# An antibody Fv against an Acetobacteraceae outer membrane protein

The target was an outer membrane protein from Acetobacteraceae, possibly a single domain of it: MENRTYLVFFDWDKSTLTDRARAIVAVAAQASTNTQTTRIEVNGYTDNSASHPGPQGEHYNQELSLRRAQTIKAELVRDGVPGPAIDIHGFGDANPLVPTGPNTREAQNRRVEIILH

The starting Fv, numbered sequentially along each chain, was: VH: EVQLQESGPSLVKPSQTLSLTCSVTGDSITNSLWSWIRKFPGNKLEYMGYIAKNGLAGYHPSLKSRISITRDTSKNQHYLQLSSVTTEDTATYYCANGRKQYWGEGTLVTVSA VL: DIVLTQSPATLSVTPGDSVSLSCRASQSVGNNLHWYQQKSHESPRLLIKYASELVSGIPSRFSGSGSGTDFTLSINSVETEDFGMYFCQQYQEEPSTFGGGTKLEIK

A model of the two together, with the target as the first chain:
């Protein structure tokens, strides 16, 4: 079944919503109502730059990606989506949208993907 | 302009079910998340739960066993039911939209024998 | 549950004074922290959303700052109509929770 995906981007080392991000979340929330969506995946990501070296940096990025996903879930709920319909995941720097060399700040990789099922 | 108004009995006896109605004008209740909040004597606020755009409800865990939030889209109303009330449920009850920009006027419900 | 601790519990001021009200969260809520005013016999009124965004129609003497766990509501040059209760609320995690409030009173 074809899914609709919405992309929301974040500033470096931040999990706070920009005005643009809130607008995209509102569109996704409305779309979930119009298409009779039964489940929403909210997948958080970071770029591969880290403020912490080694395995600690991996854990930090995993946690940041999860915080980004949680932030989007909270906004979806404020926009009328039931919390139990939303599954969040944090993937750290996995699955970059734009491939980069190591330790590279890339705005397009600092994102949350909202997937309507 | 969106307006909300709570209605229901102002006095409920212990062990009974408290039932309130929120009537909404100026928008369809299917366009927003709608919440119930109560204010206890002493000015403590509690978020009780909500009904989402698709009609599913979410509840505060402490209330989950005795709360129900439902709606009637044809009347543009949503409802709070709280069963097995005690005097500790005495409060002013408000309905509000999910973004909390619009609130009802509130209704005081006293639980007393 | 995320606990929001507001201080002081009561703040006595003269109109024209500038004041700051504190809200501290037991864990990070990012910027998902919102401020309400409630005057006697009225419904709560949203003043500030997302920690620092002034709601349309609210006087510019109100402002908010902070992120994470520490937040401040500031009122520059308090007016007589500003007296009442002030609450913070977080929406980062369910259940959404409110702070215990700060009473702003004349004196």

All structures, and the effect of every sequence change, were computed rather than measured.

## The first and second CDRs

The first variant carried VH K53L in CDR-H2. The starting design, which served as the reference, had no reliable docking position, so no contacts could be assigned to Lys53. The variant came out behind in the prediction. It did not dock reliably either, leaving the cause unknown.

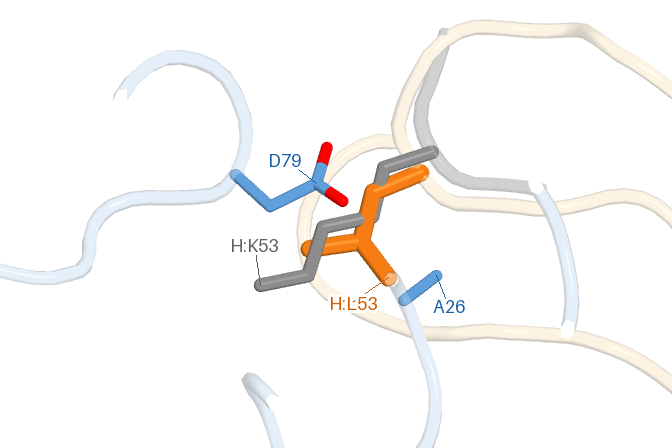
VH K53L near target Ala26 and Asp79, with the old binder overlaid on the new pose (old side chain gray, new one orange, target residues blue). These views use one predicted model apiece and draw its polar contacts as dashes; some don't hold up in repeat predictions, and the text doesn't count them.

VL E53S removed a negative charge from CDR-L2, where Glu53 had no known partner. The prediction put this variant behind, and its placement remained uncertain.

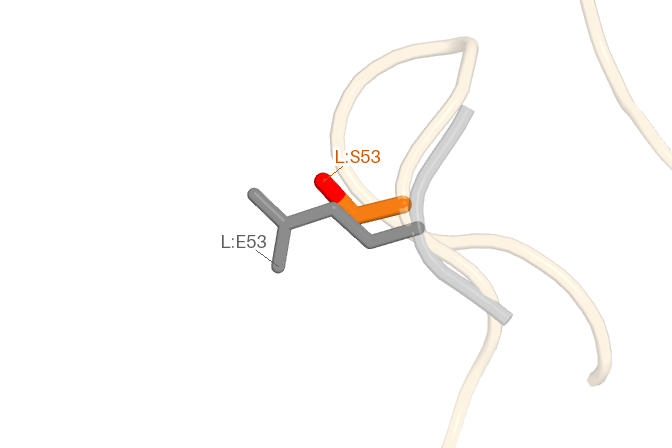
VL E53S, with the old binder overlaid and no target residue near enough to draw.

VH L56D replaced a hydrophobic CDR-H2 residue, also without defined contacts, with an acid. It fell behind the reference and yielded no trustworthy interface to explain why.

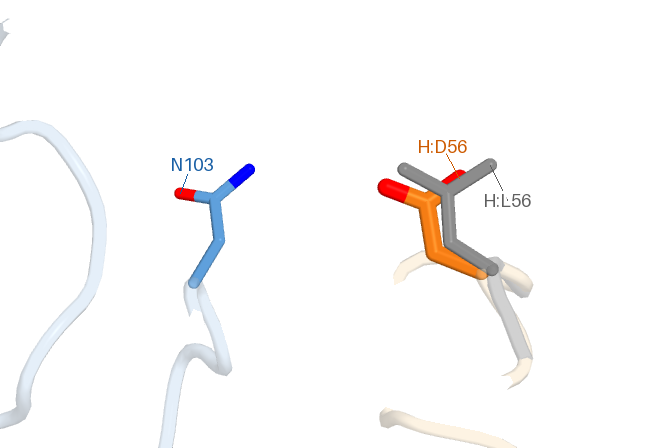
VH L56D near target Asn103, with the old binder overlaid.

In the same loop, VH A52L enlarged an alanine whose target neighbors were unknown. This variant came out behind, still without a settled pose.

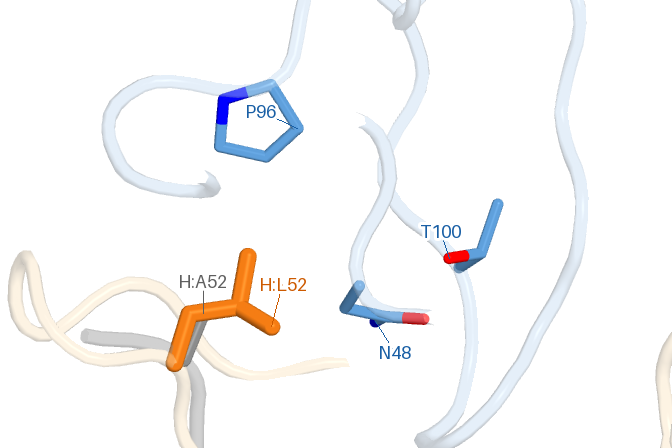
VH A52L near target Asn48, Pro96 and Thr100, with the old binder overlaid.

VH L33T put a smaller, more polar residue in CDR-H1, in place of a leucine with no assigned contacts. It trailed in the prediction, and docking stayed unresolved.

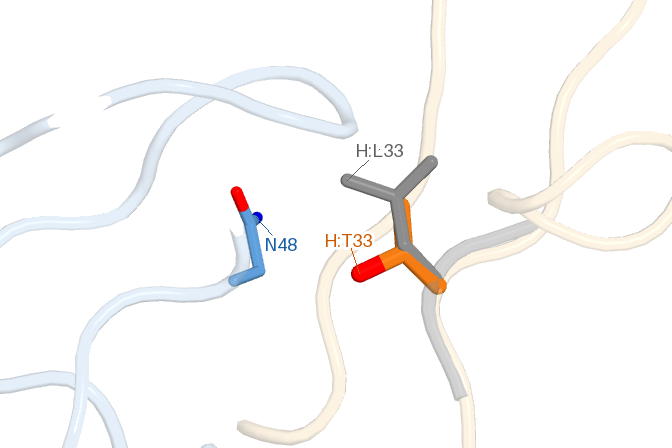
VH L33T near target Asn48, with the old binder overlaid.

VH K53I exchanged the still unplaced Lys53 for a β-branched hydrophobic residue. Like leucine, isoleucine came out behind with no dependable pose. The position may have preferred a polar or charged side chain.

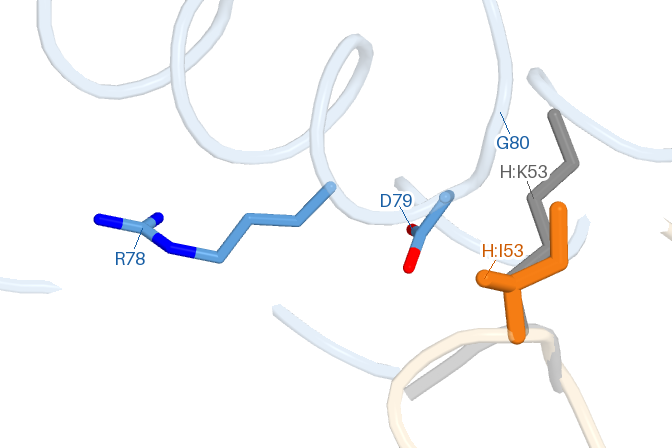
VH K53I near target Arg78, Asp79 and Gly80, with the old binder overlaid.

VL N31K added a positive charge to CDR-L1, where Asn31 had no established partner. The reference stayed ahead, and the variant's uncertain placement offered no explanation.

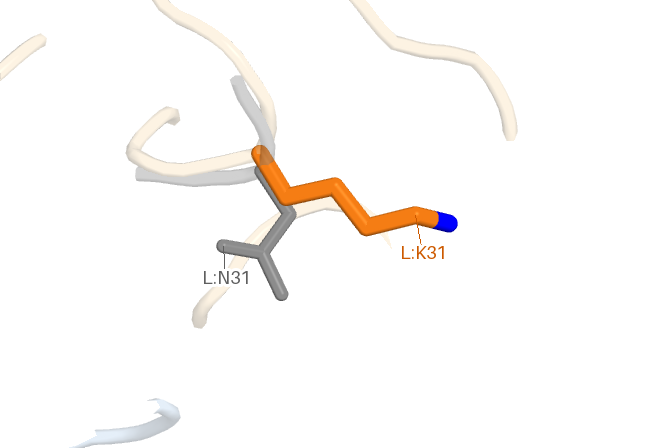
VL N31K, with the old binder overlaid and no target residue within drawing range.

Next door, VL G30V gave a side chain to a glycine that likewise had no defined contacts. This variant came out far ahead in the prediction and became the reference. The Fv now docked convincingly, with VL Val30 against target Ser15, Thr16 and Arg67. Valine probably supplied a compact nonpolar surface for the threonine methyl and the arginine's aliphatic stem. It may also have stiffened the loop, since it allows far fewer backbone conformations than glycine.

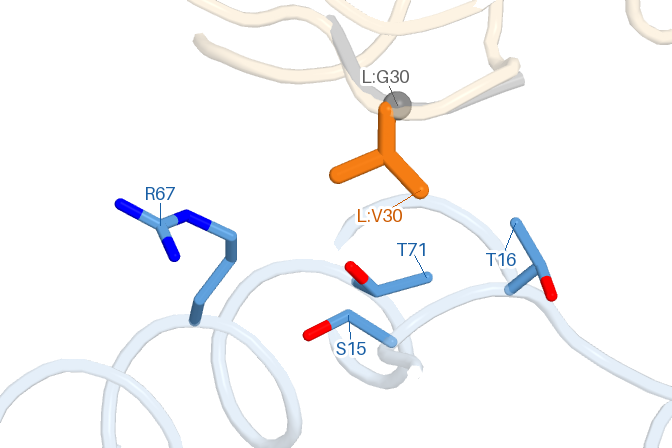
VL G30V with target Ser15, Thr16, Arg67 and Thr71.

## CDR-L3 and CDR-H3

VL S96Y placed a large ring in CDR-L3, where Ser96 made no consistent contact with the target. The variant dropped far behind, and the well-defined pose disappeared. This part of the loop usually lies near the junction of VH and VL, so tyrosine may have crowded the binding site from within.

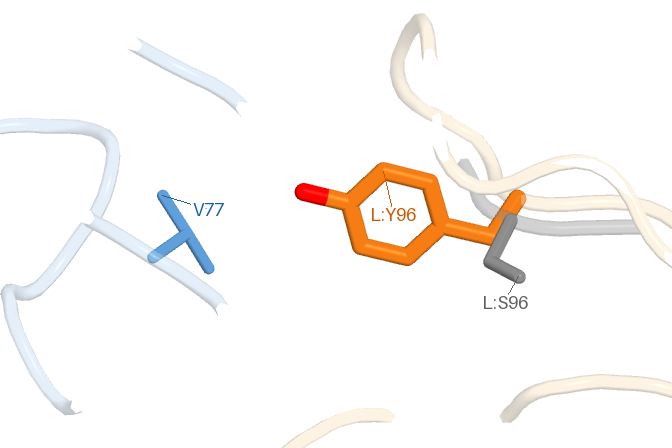
VL S96Y with target Val77.

VL Q92L replaced a glutamine that hydrogen-bonded to target Thr71. The prediction placed it behind the reference. Leucine rested against target Gln70 and Thr71 but could not form the side-chain bond. Elsewhere, VH Tyr50 lost contact with target Val77, and VL Glu93 with target Gln70. The polar bond may have helped align the Fv in a way that packing alone did not.

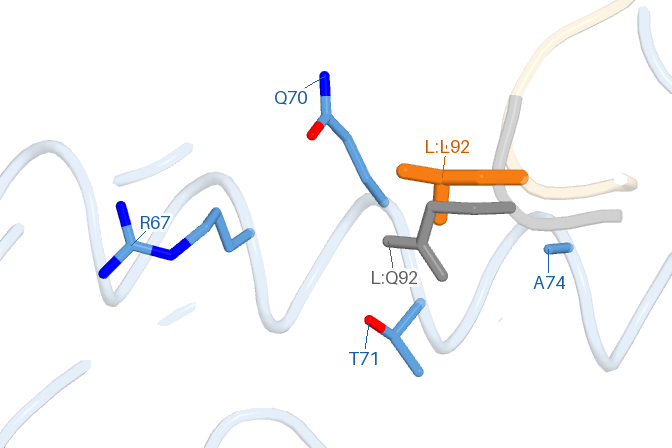
VL Q92L with target Arg67, Gln70, Thr71 and Ala74.

VL Y91W enlarged an aromatic residue that lay against target Arg78. It came out ahead and was carried forward alongside VL G30V. Trp91 kept that contact, reached target Val77, and hydrogen-bonded to Arg78 through its own backbone. The broader indole ring probably covered the valine and arginine more fully.

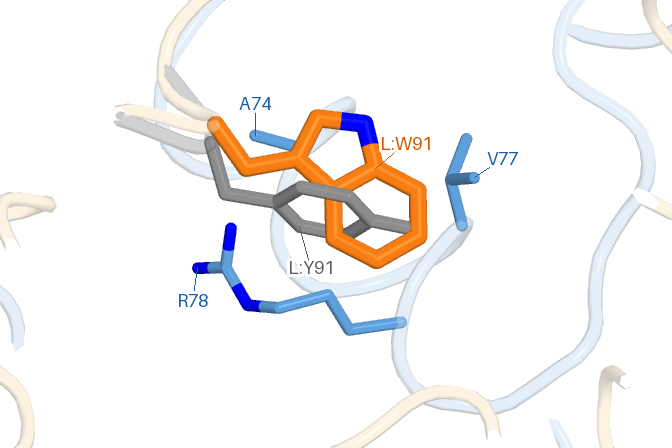
VL Y91W with target Ala74, Val77 and Arg78.

VH R99K altered a CDR-H3 arginine that formed salt bridges with target Glu75 and Asp79 and packed against target Arg78, despite their like charges. The variant finished far behind in the prediction. Lysine retained only the bridge to Asp79, while VL Asn32 and the VL Trp91 backbone lost their hydrogen bonds to target Arg78. Charge alone was apparently insufficient: arginine's wide, flat guanidinium group can span neighboring acids and stack on another arginine, which lysine's amine does poorly.

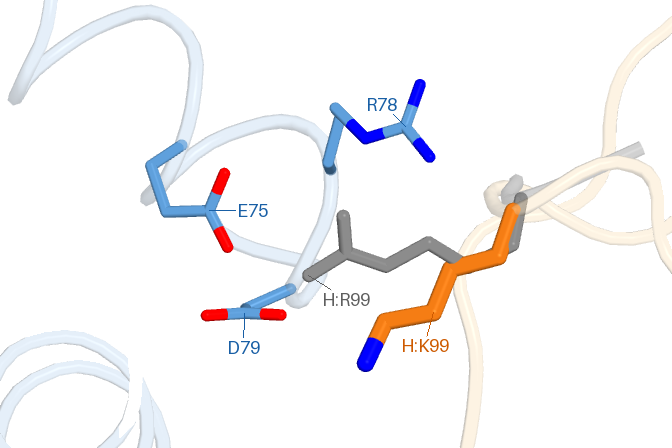
VH R99K with target Glu75, Arg78 and Asp79.

## The loops flanking the center

VH K53R changed a lysine that, in the docked reference, hydrogen-bonded to target Gln30 and the Asp79 backbone. It also touched target Thr33 and Gly80, with a main-chain bond to the latter. The variant came out about level, and the reference was retained. Arginine preserved these hydrogen bonds and packed against Gln30 in place of Thr33. At target Arg78, a bond from VL His34 appeared and the one from the VL Trp91 backbone vanished. Either long, basic hydrogen-bond donor seemed to serve here, consistent with leucine and isoleucine having trailed.

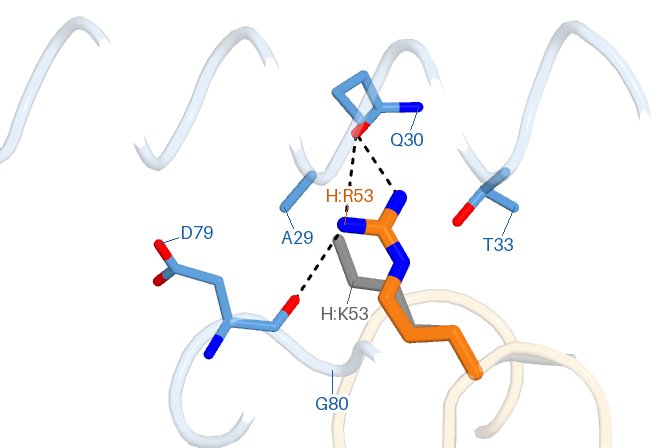
VH K53R with target Ala29, Gln30, Thr33, Asp79 and Gly80.

VL V30T exchanged a methyl for a hydroxyl in the valine that sat against target Ser15, Thr16 and Arg67. The prediction left it far behind. Threonine touched only Thr16. VL Trp91 gained packing and a hydrogen bond at target Ala74 but lost its backbone bond to target Arg78, which now bonded to VL His34. The same exchange at Arg78 had accompanied VH K53R without evident cost, making the lost packing at VL position 30 the likelier cause. Since threonine and valine have similar shapes, nonpolar character appeared to matter beyond any loop stiffening.

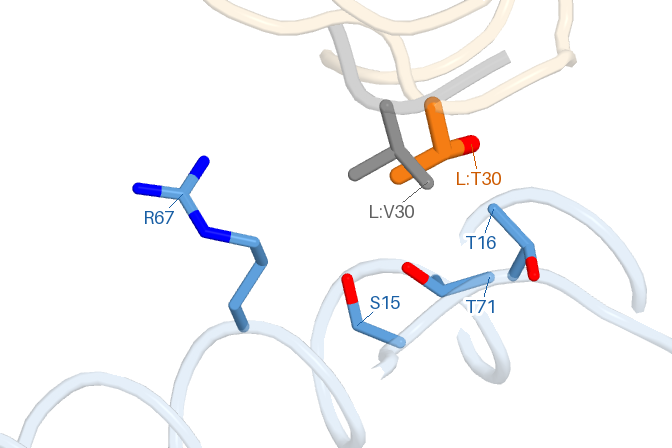
VL V30T with target Ser15, Thr16, Arg67 and Thr71.

VL S28N lengthened a CDR-L1 serine that had no persistent target contact. This variant moved ahead in the prediction and became the reference. Asn28 lay against target Arg67, which VL Val30 also touched. The extra reach probably extended that patch while keeping the position polar.

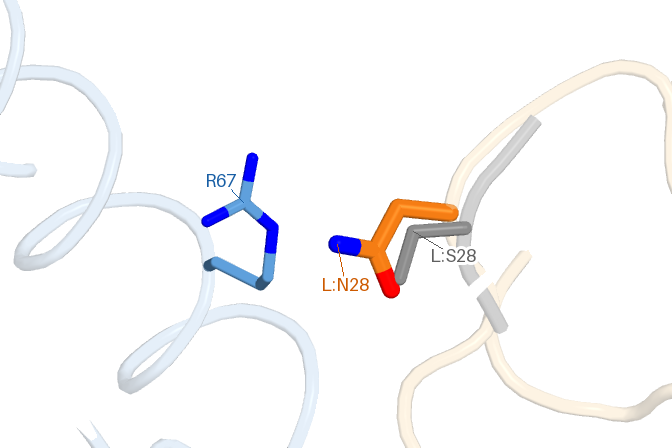
VL S28N with target Arg67.

VH A52F introduced a ring where the alanine nestled against target Pro82. It came out far behind, and the Fv no longer docked reliably. A close fit against the proline probably left little room for bulk. Leucine had also trailed here, although before any pose was established.

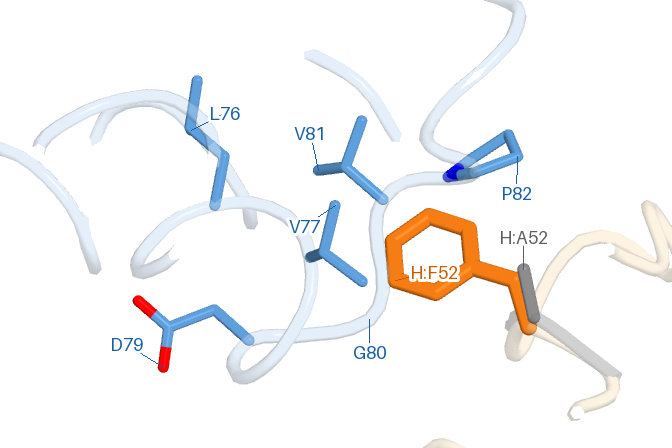
VH A52F, overlaid on the earlier design's pose, with target Val77, Gly80, Val81 and Pro82.

VH R99K was then tested on the reference carrying VL Asn28, in which Arg99 still bridged target Glu75 and Asp79 and lay against Arg78. Once again lysine ended far behind, this time with no dependable pose at all. The repeat supported the inference that the site needed arginine's shape as well as its charge.

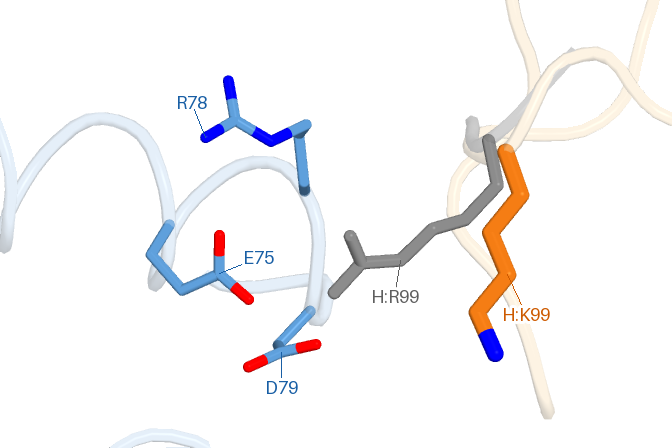
VH R99K, overlaid on the earlier design's pose, with target Glu75, Arg78 and Asp79.

## The interface as a whole

The best design combined VL S28N, G30V and Y91W with an unchanged VH. It came out far ahead of the start in the prediction and had a well-defined modelled interface.

Its sequence was: VH: EVQLQESGPSLVKPSQTLSLTCSVTGDSITNSLWSWIRKFPGNKLEYMGYIAKNGLAGYHPSLKSRISITRDTSKNQHYLQLSSVTTEDTATYYCANGRKQYWGEGTLVTVSA VL: DIVLTQSPATLSVTPGDSVSLSCRASQNVVNNLHWYQQKSHESPRLLIKYASELVSGIPSRFSGSGSGTDFTLSINSVETEDFGMYFCQQWQEEPSTFGGGTKLEIK

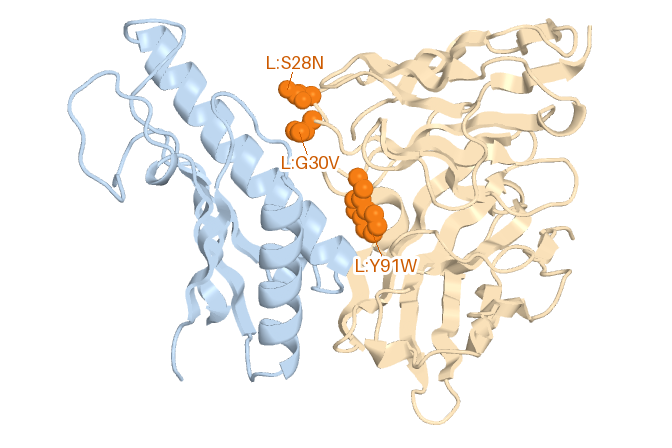
The final complex, with the target pale blue, the binder pale orange and side chains that differ from the start as orange spheres.

At the center, the target helix bearing Glu75, Val77, Arg78 and Asp79 met both chains. There the predictions favored arginine at VH 99 to span the acids, and tryptophan at VL 91 to cover the valine and arginine. Beside target Ser15, Thr16 and Arg67, they favored a compact nonpolar valine at VL 30, supported by asparagine at VL 28.

Hydrogen-bonding side chains were preferred at VL 92, where glutamine met target Thr71, and at VH 53, where lysine or arginine met target Gln30 and the Asp79 backbone. Small residues fared best at VH 52, against target Pro82, and at VL 96.

The final model also placed VH Leu33 against target Val77 and Gly80, VH Leu56 against Pro82, VL Asn31 against Thr16, and VL Glu53 in a salt bridge with Arg22. Swaps at these positions had all trailed, but only before docking was reliable, so they gave weaker guidance.

The predictions argued against hydrophobic replacements at VH 53 and VL 92, and most strongly against lysine at VH 99, glycine or threonine at VL 30, and bulky rings at VH 52 or VL 96.